The target was the Pseudomonas flagellar protein FlhE: MLSASRIALVLLAGLDVAMAGSYQSSAALPVIHSKGYLHTIELPVSRHVPPAAMIKNTSWSWNVAGWPQGLEVYLCQGASLCLDITRQRTGSTTFFDNRFADRKFHYAIRVGAAGRVPVAGQQGRVTINW

The starting binder was a nanobody, numbered sequentially rather than by an antibody scheme: EVQLVESGGGLVQPGGSLTLSCAASGFISSIFIMAWYRQAPGKKRELVAGINDEGSTKYMDSVKGRFTISRDNAKNSVYLQMNSLRAEDTAVYYCATGLGNLDDDDDDSGYWLWGQGTLVTVSS

Computed backbone of the complex, before any changes:
Amino acid sequence: MLSASRIALVLLAGLDVAMAGSYQSSAALPVIHSKGYLHTIELPVSRHVPPAAMIKNTSWSWNVAGWPQGLEVYLCQGASLCLDITRQRTGSTTFFDNRFADRKFHYAIRVGAAGRVPVAGQQGRVTINW
Amino acid sequence: EVQLVESGGGLVQPGGSLTLSCAASGFISSIFIMAWYRQAPGKKRELVAGINDEGSTKYMDSVKGRFTISRDNAKNSVYLQMNSLRAEDTAVYYCATGLGNLDDDDDDSGYWLWGQGTLVTVSS
């Protein structure tokens, strides 16, 4: 009599595979009527971002009408991190790398004291890769 | 995670002076406002003084002329010089930083960091 051999499948426990992914978020930028006032514009987070996903790269695109004097543009995450993106209407960065991808970004924009108003905002966009 | 640490509180006589200091444990972008709040027992927390990245300041009315706020961006620090102290200045003083404007009334707009507070007691 031949005994049936049982093949034991050993499952490796604890394989946490981070899924690569991306989301894009955008918002309208306001018309700026006053100097010195910082406008904060939230960018919605995709609900499809996996829990605990970590940022590998961030890119942005923002625009306003013309080339206004004294405009300042920042891309921010959370309570302490802002990147000055005034000089580049499009770009990418590692500045936010290894931060949670499921935390909100926002634009912060202001016309400095030496600038000119009004500034007609158009769109601000962020793309988050993990 | 960035933390704010206050120092300089203590017991002082009416008419006396104290300097409060607040240092951040890490980088804070210069665009952030730095501020001092206070809360007396049973009272709502209130803005004492704020300073933005351009050097503009705001003070609550009862402290104008007595208190001076300053910041040192290189040290990620904010200071409150308190002179001519009165009994009503007794409170826990909190350092805070946030993205926004000095005119805004809402200190809970979602992007504020708070210290643990330092006690100031003005008593004979």

The site on FlhE combined strand residues, including Y74, C76, L81, C82, H106 and R110, with loop residues such as Y37, L38, A79 and S80. Every structure and every verdict on binding here came from prediction, not measurement. Each mutant was built on the current lead, initially the starting nanobody, and compared with it.

The first mutant combined D53K, L99F, D104E and L113I. Binder D53 in CDR2 had formed a salt bridge with target R110. In CDR3, L99 had rested against target L38, C82 and H106, while D104 and L113 only grazed FlhE. At first pass, predicted binding fell sharply, and no reliable pose emerged. Lysine facing arginine was a plausible, unisolated cause.

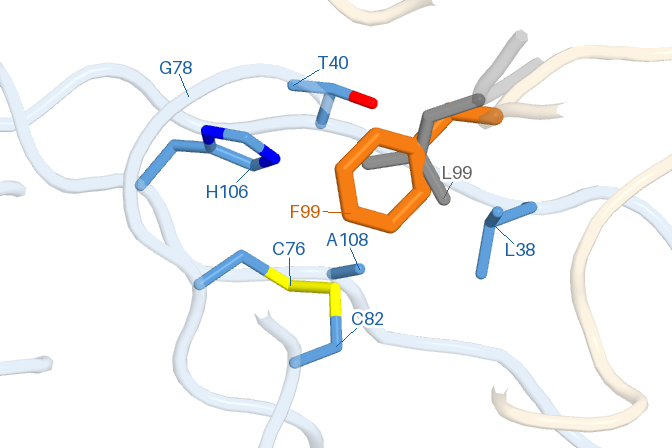
L99F is shown with the old side chain gray, the new one orange, and target residues including L38, C82 and H106 blue. These views use one predicted model apiece and draw its polar contacts as dashes; a bond that most other predictions lack is treated as absent in the text.

D53Q changed only the binder's partner for target R110. With this mutation, recognition was expected to deteriorate greatly. The binder could not be placed confidently, suggesting that a neutral amide could not replace the negative charge.

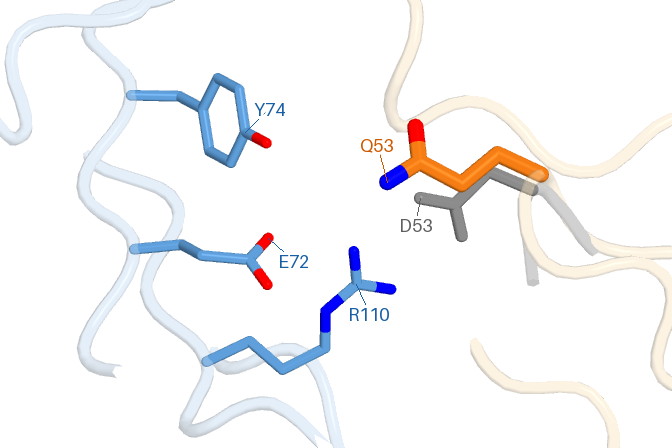
D53Q is overlaid on the earlier pose beside target E72, Y74 and R110.

Next came I31R, G100R and N101Y. Binder I31 in CDR1 had touched target L38, Y74 and C82. In CDR3, G100 had brushed target L38, while N101 lay against target Y37 and L38 and hydrogen-bonded to the latter's backbone. The point to know was that the set greatly weakened the modelled interaction. No pose was trustworthy, perhaps because bulky, charged groups crowded a mostly nonpolar patch.

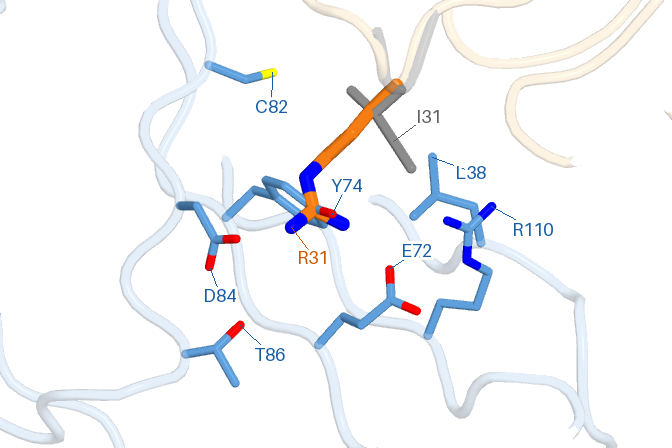
I31R is overlaid on the earlier pose near target L38, Y74 and C82.

Another mutant carried I28D, I31L, E54R and Y111K. Besides the contacts of binder I31, I28 had grazed target S80, E54 had sat near the like-charged target E72, and CDR3's Y111 had hydrogen-bonded to target E42 and touched G78 and H106. Predicted binding went far down, with no dependable pose. Any relief of charge repulsion was apparently outweighed.

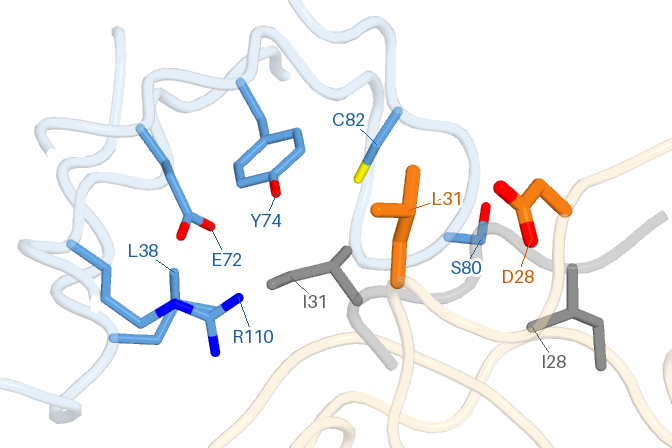
I31L and I28D appear with target L38, Y74, S80 and C82.

E54D, N101D, G110A and Y111S altered the acid near target E72, the hydrogen-bond partners of target L38 and E42, and a glycine without steady contacts. The computed interaction suffered badly, and placement was uncertain. Losing both the amide and the aromatic ring may have loosened CDR3.

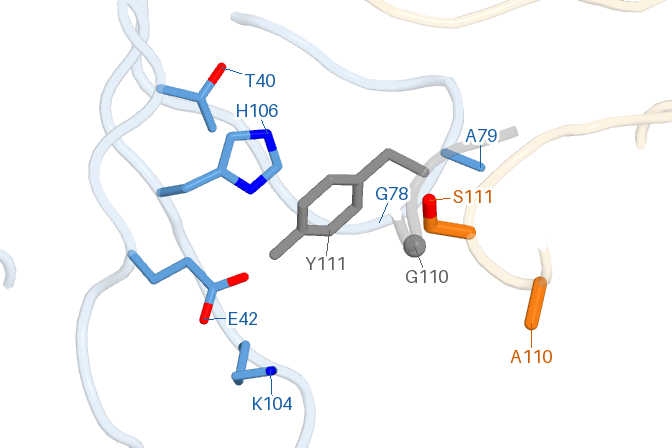
Y111S and G110A are overlaid on the earlier pose near target E42, G78 and H106.

D53T, E54D and Y111E replaced binder residues facing target R110, E72 and E42, respectively. In brief, they seemed to hurt predicted binding severely. No credible pose remained; plausibly the salt bridge was missed and the new glutamate repelled target E42.

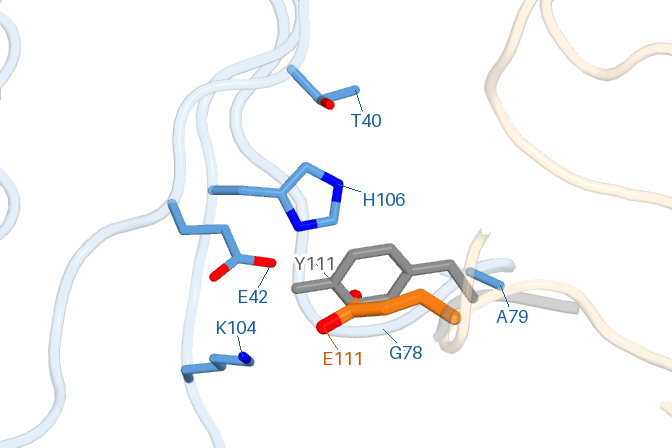
Y111E appears with target E42, K104 and H106.

D53G removed the side chain that paired with target R110. Recognition was predicted to deteriorate steeply, and the pose became unreliable. Glycine and glutamine differed greatly in size, so their shared lack of charge was the likeliest explanation.

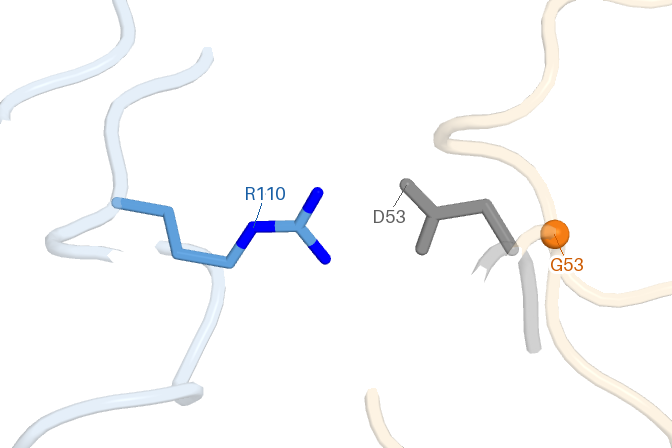
D53G is shown opposite target R110.

L99I, G100I, N101E and Y111F changed the CDR3 stretch around target L38 and removed the hydroxyl from the tyrosine bonded to target E42. The main finding was a much weaker modelled interaction, without a convincing pose. Branched side chains may have distorted the loop, although no single mutation could be blamed.

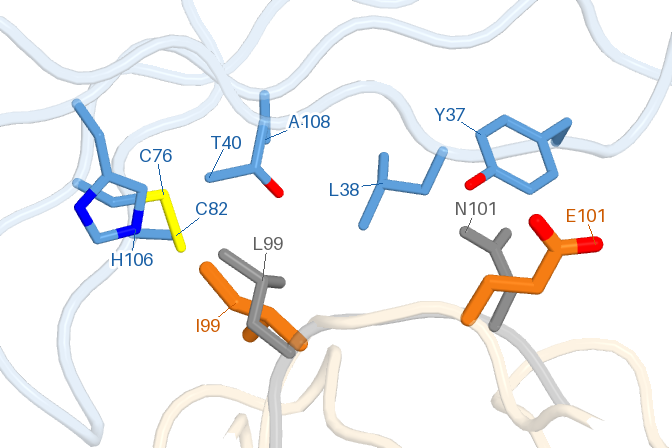
L99I and N101E are overlaid on the earlier pose near target Y37, L38 and H106.

S29M replaced a CDR1 serine that hydrogen-bonded to the backbone of target C82 and paired backbone to backbone with target S80. Computed binding dropped a long way, leaving no secure placement. Such a close approach probably suited a small hydroxyl better than a long methionine.

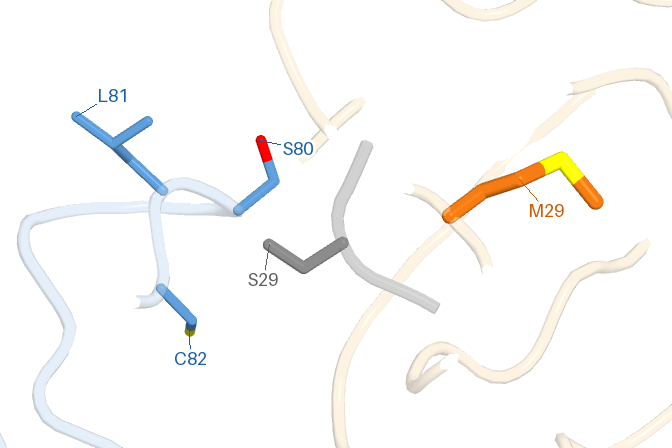
S29M appears beside target S80, L81 and C82.

F27V shrank a CDR1 residue that only skimmed target S80. The predicted interaction was essentially unaffected, and the starting nanobody remained the current lead. Valine skimmed the same residue, so the ring apparently added little in this pose.

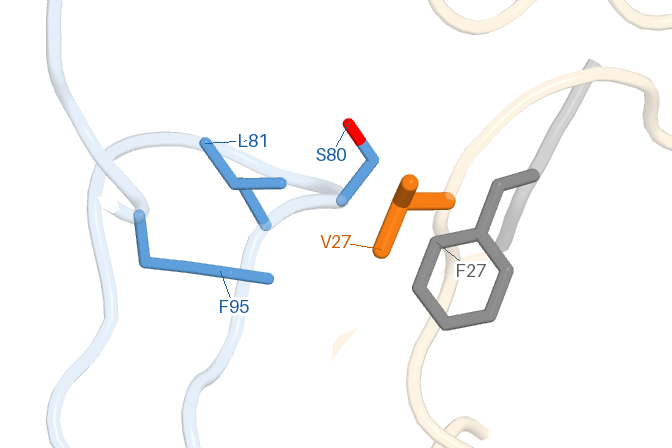
F27V appears with target S80, L81 and F95.

S30H changed a CDR1 serine with no lasting target contact. It seemed to help predicted binding, and this mutant became the current lead. Histidine lay against target Y74, plausibly supplying useful ring packing. Its neighbours rearranged too: binder S29 reached target F95, F32 exchanged target A79 for L38 and Y74, and I31 let go of those two.

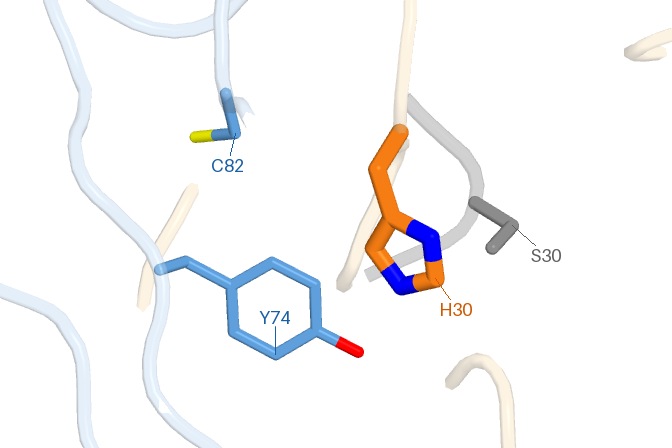
S30H is shown with target Y74 and C82.

F27L, D106P and Y111Q followed. In the current lead, binder F27 touched target L81 and F95, D106 had no steady partner, and Y111 touched target T40 and H106 while bonding to E42. With these mutations, recognition was expected to improve, and all three were carried forward. Binder L27 kept target L81, Q111 kept target H106, P106 stayed free, and L99 lost target L38. These thinner contacts did not explain the gain.

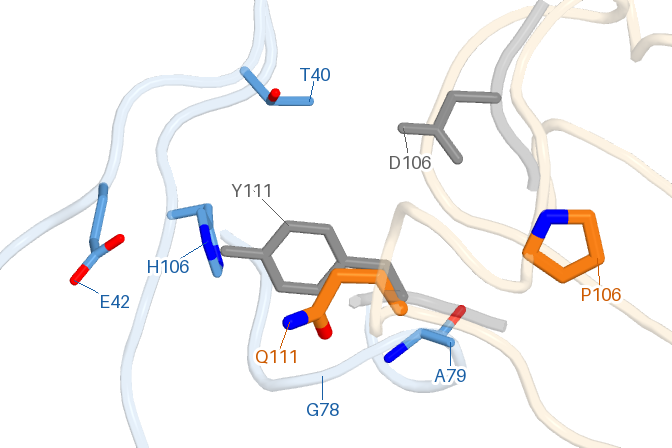
Y111Q and D106P appear with target T40, E42 and H106.

N101I replaced the asparagine that lay on target Y37 and L38 and bonded to the L38 backbone. The thing to know was that it weakened the predicted interaction drastically. Isoleucine held no steady contact, binder L99 lost target C76, and Q111 lost target H106. The hydrogen bond had probably anchored the loop.

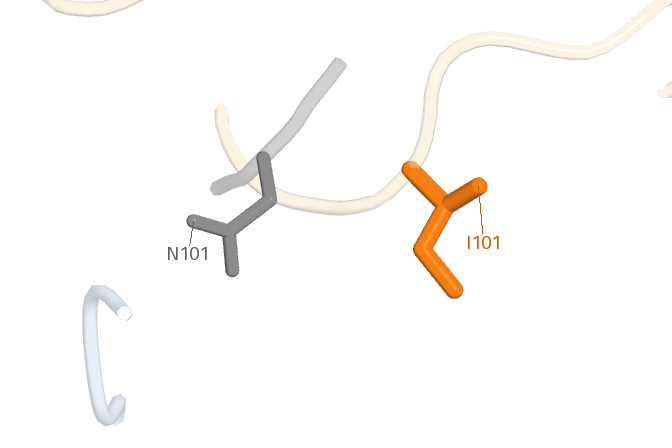
N101I is shown with the old binder overlaid on the new pose and no target residue near enough to draw.

G100W put a large ring where glycine had merely brushed target L38. Predicted binding stayed about level, so the mutation was not kept. Tryptophan spread over target L38, T40, C76, G78, A79, H106 and A108, but binder L99 lost target T40 and C76, and F32 lost target R110. The new packing seemed largely to displace the old.

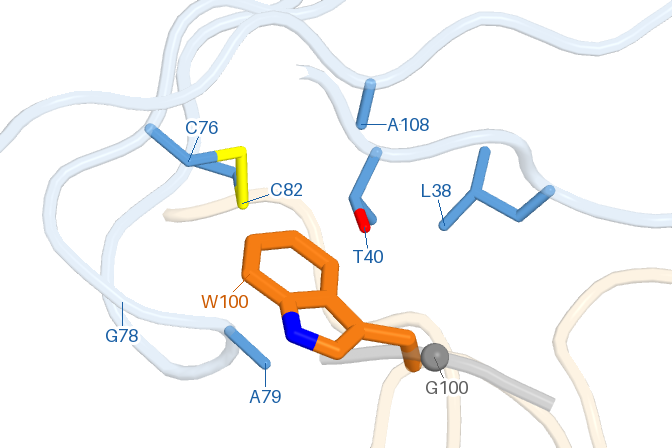
G100W appears among target L38, T40, C76 and A108.

H30N, S56D, S109L and Q111Y came together. Binder H30 had touched target Y74 and shared a backbone hydrogen bond with target C82, Q111 had touched target H106, and neither serine had a stable partner. The modelled interaction suffered, and the current lead stood. Tyrosine regained the bond to target E42, but binder N30 only grazed target S80 and C82. Losing the histidine contacts may have outweighed that recovery.

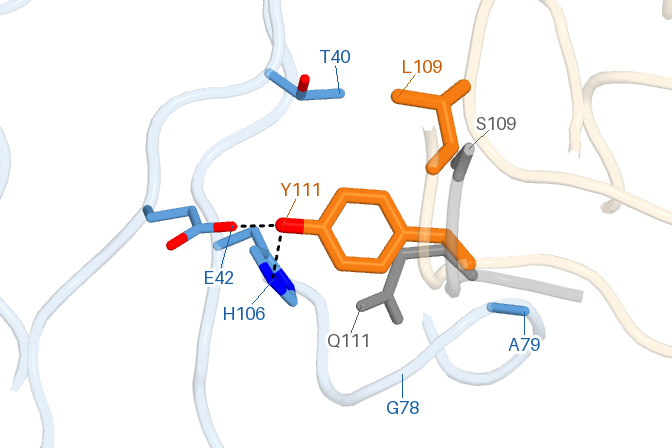
Q111Y and S109L appear with target E42, A79 and H106.

N101L exchanged the amide bonded to the backbone of target L38 for a hydrocarbon of similar shape. In short, it seemed to hurt computed binding greatly. Leucine found no steady partner, and other binder residues lost packing against target L81, C76 and H106. As with isoleucine, nonpolar bulk apparently could not replace the hydrogen bond.

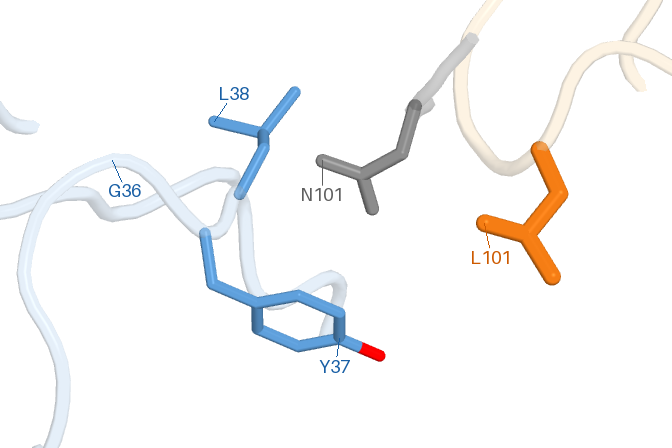
N101L is shown near target G36, Y37 and L38.

I31A, N52R, D103E and W112L changed binder positions without steady contacts, apart from a glancing one between W112 and target A79. With this set, recognition was predicted to improve, making it the current lead. The new side chains added no contacts themselves. Elsewhere, binder I28 and S29 engaged target S80, D104 hydrogen-bonded to target Y37, E54 left target E72 and R110, and E1 lost a salt bridge to target R99. The benefit was probably indirect and could not be assigned to one mutation.

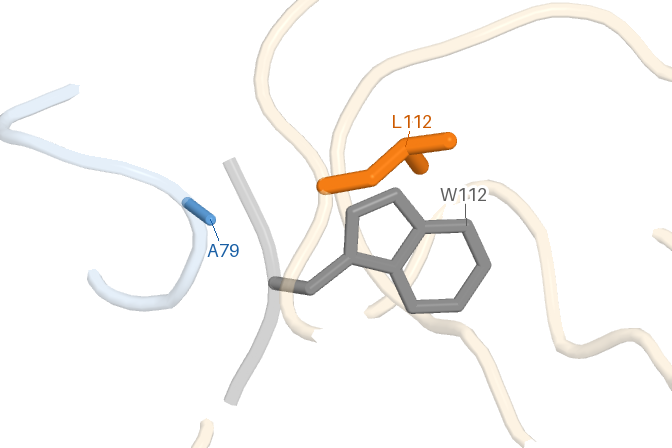
W112L appears beside target A79.

The best design overall carried F27L, S30H, I31A, N52R, D103E, D106P, Y111Q and W112L. It had a confidently modelled interface and was predicted to bind far better than the start: EVQLVESGGGLVQPGGSLTLSCAASGLISHAFIMAWYRQAPGKKRELVAGIRDEGSTKYMDSVKGRFTISRDNAKNSVYLQMNSLRAEDTAVYYCATGLGNLEDDPDDSGQLLWGQGTLVTVSS

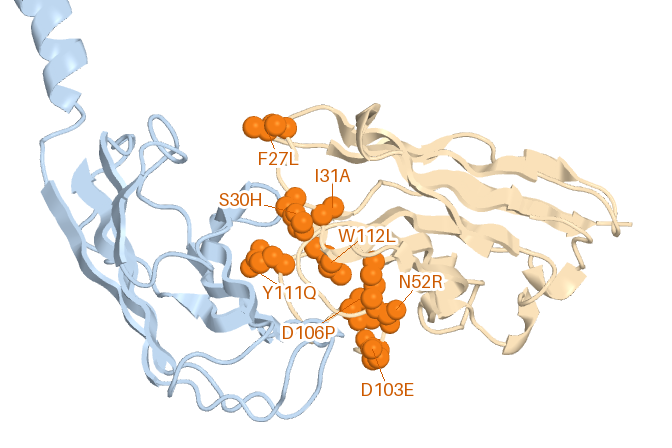
The final complex shows FlhE in pale blue and the binder in pale orange, with mutated side chains as orange spheres.

The predictions favored a binder with three polar anchors: aspartate at 53 for target R110, asparagine at 101 for the backbone of target L38, and a small serine at 29 along the backbone of target S80 to C82. Around these they favored histidine at 30 against target Y74. The best design also kept nonpolar packing from binder F32 and L99, with L27 on target L81 and Q111 on target H106, although none of these choices was tested alone. The changes to avoid were removing the charge at 53, placing a hydrophobic residue at 101 and putting a long side chain at 29, while extra bulk at 100 brought no predicted gain.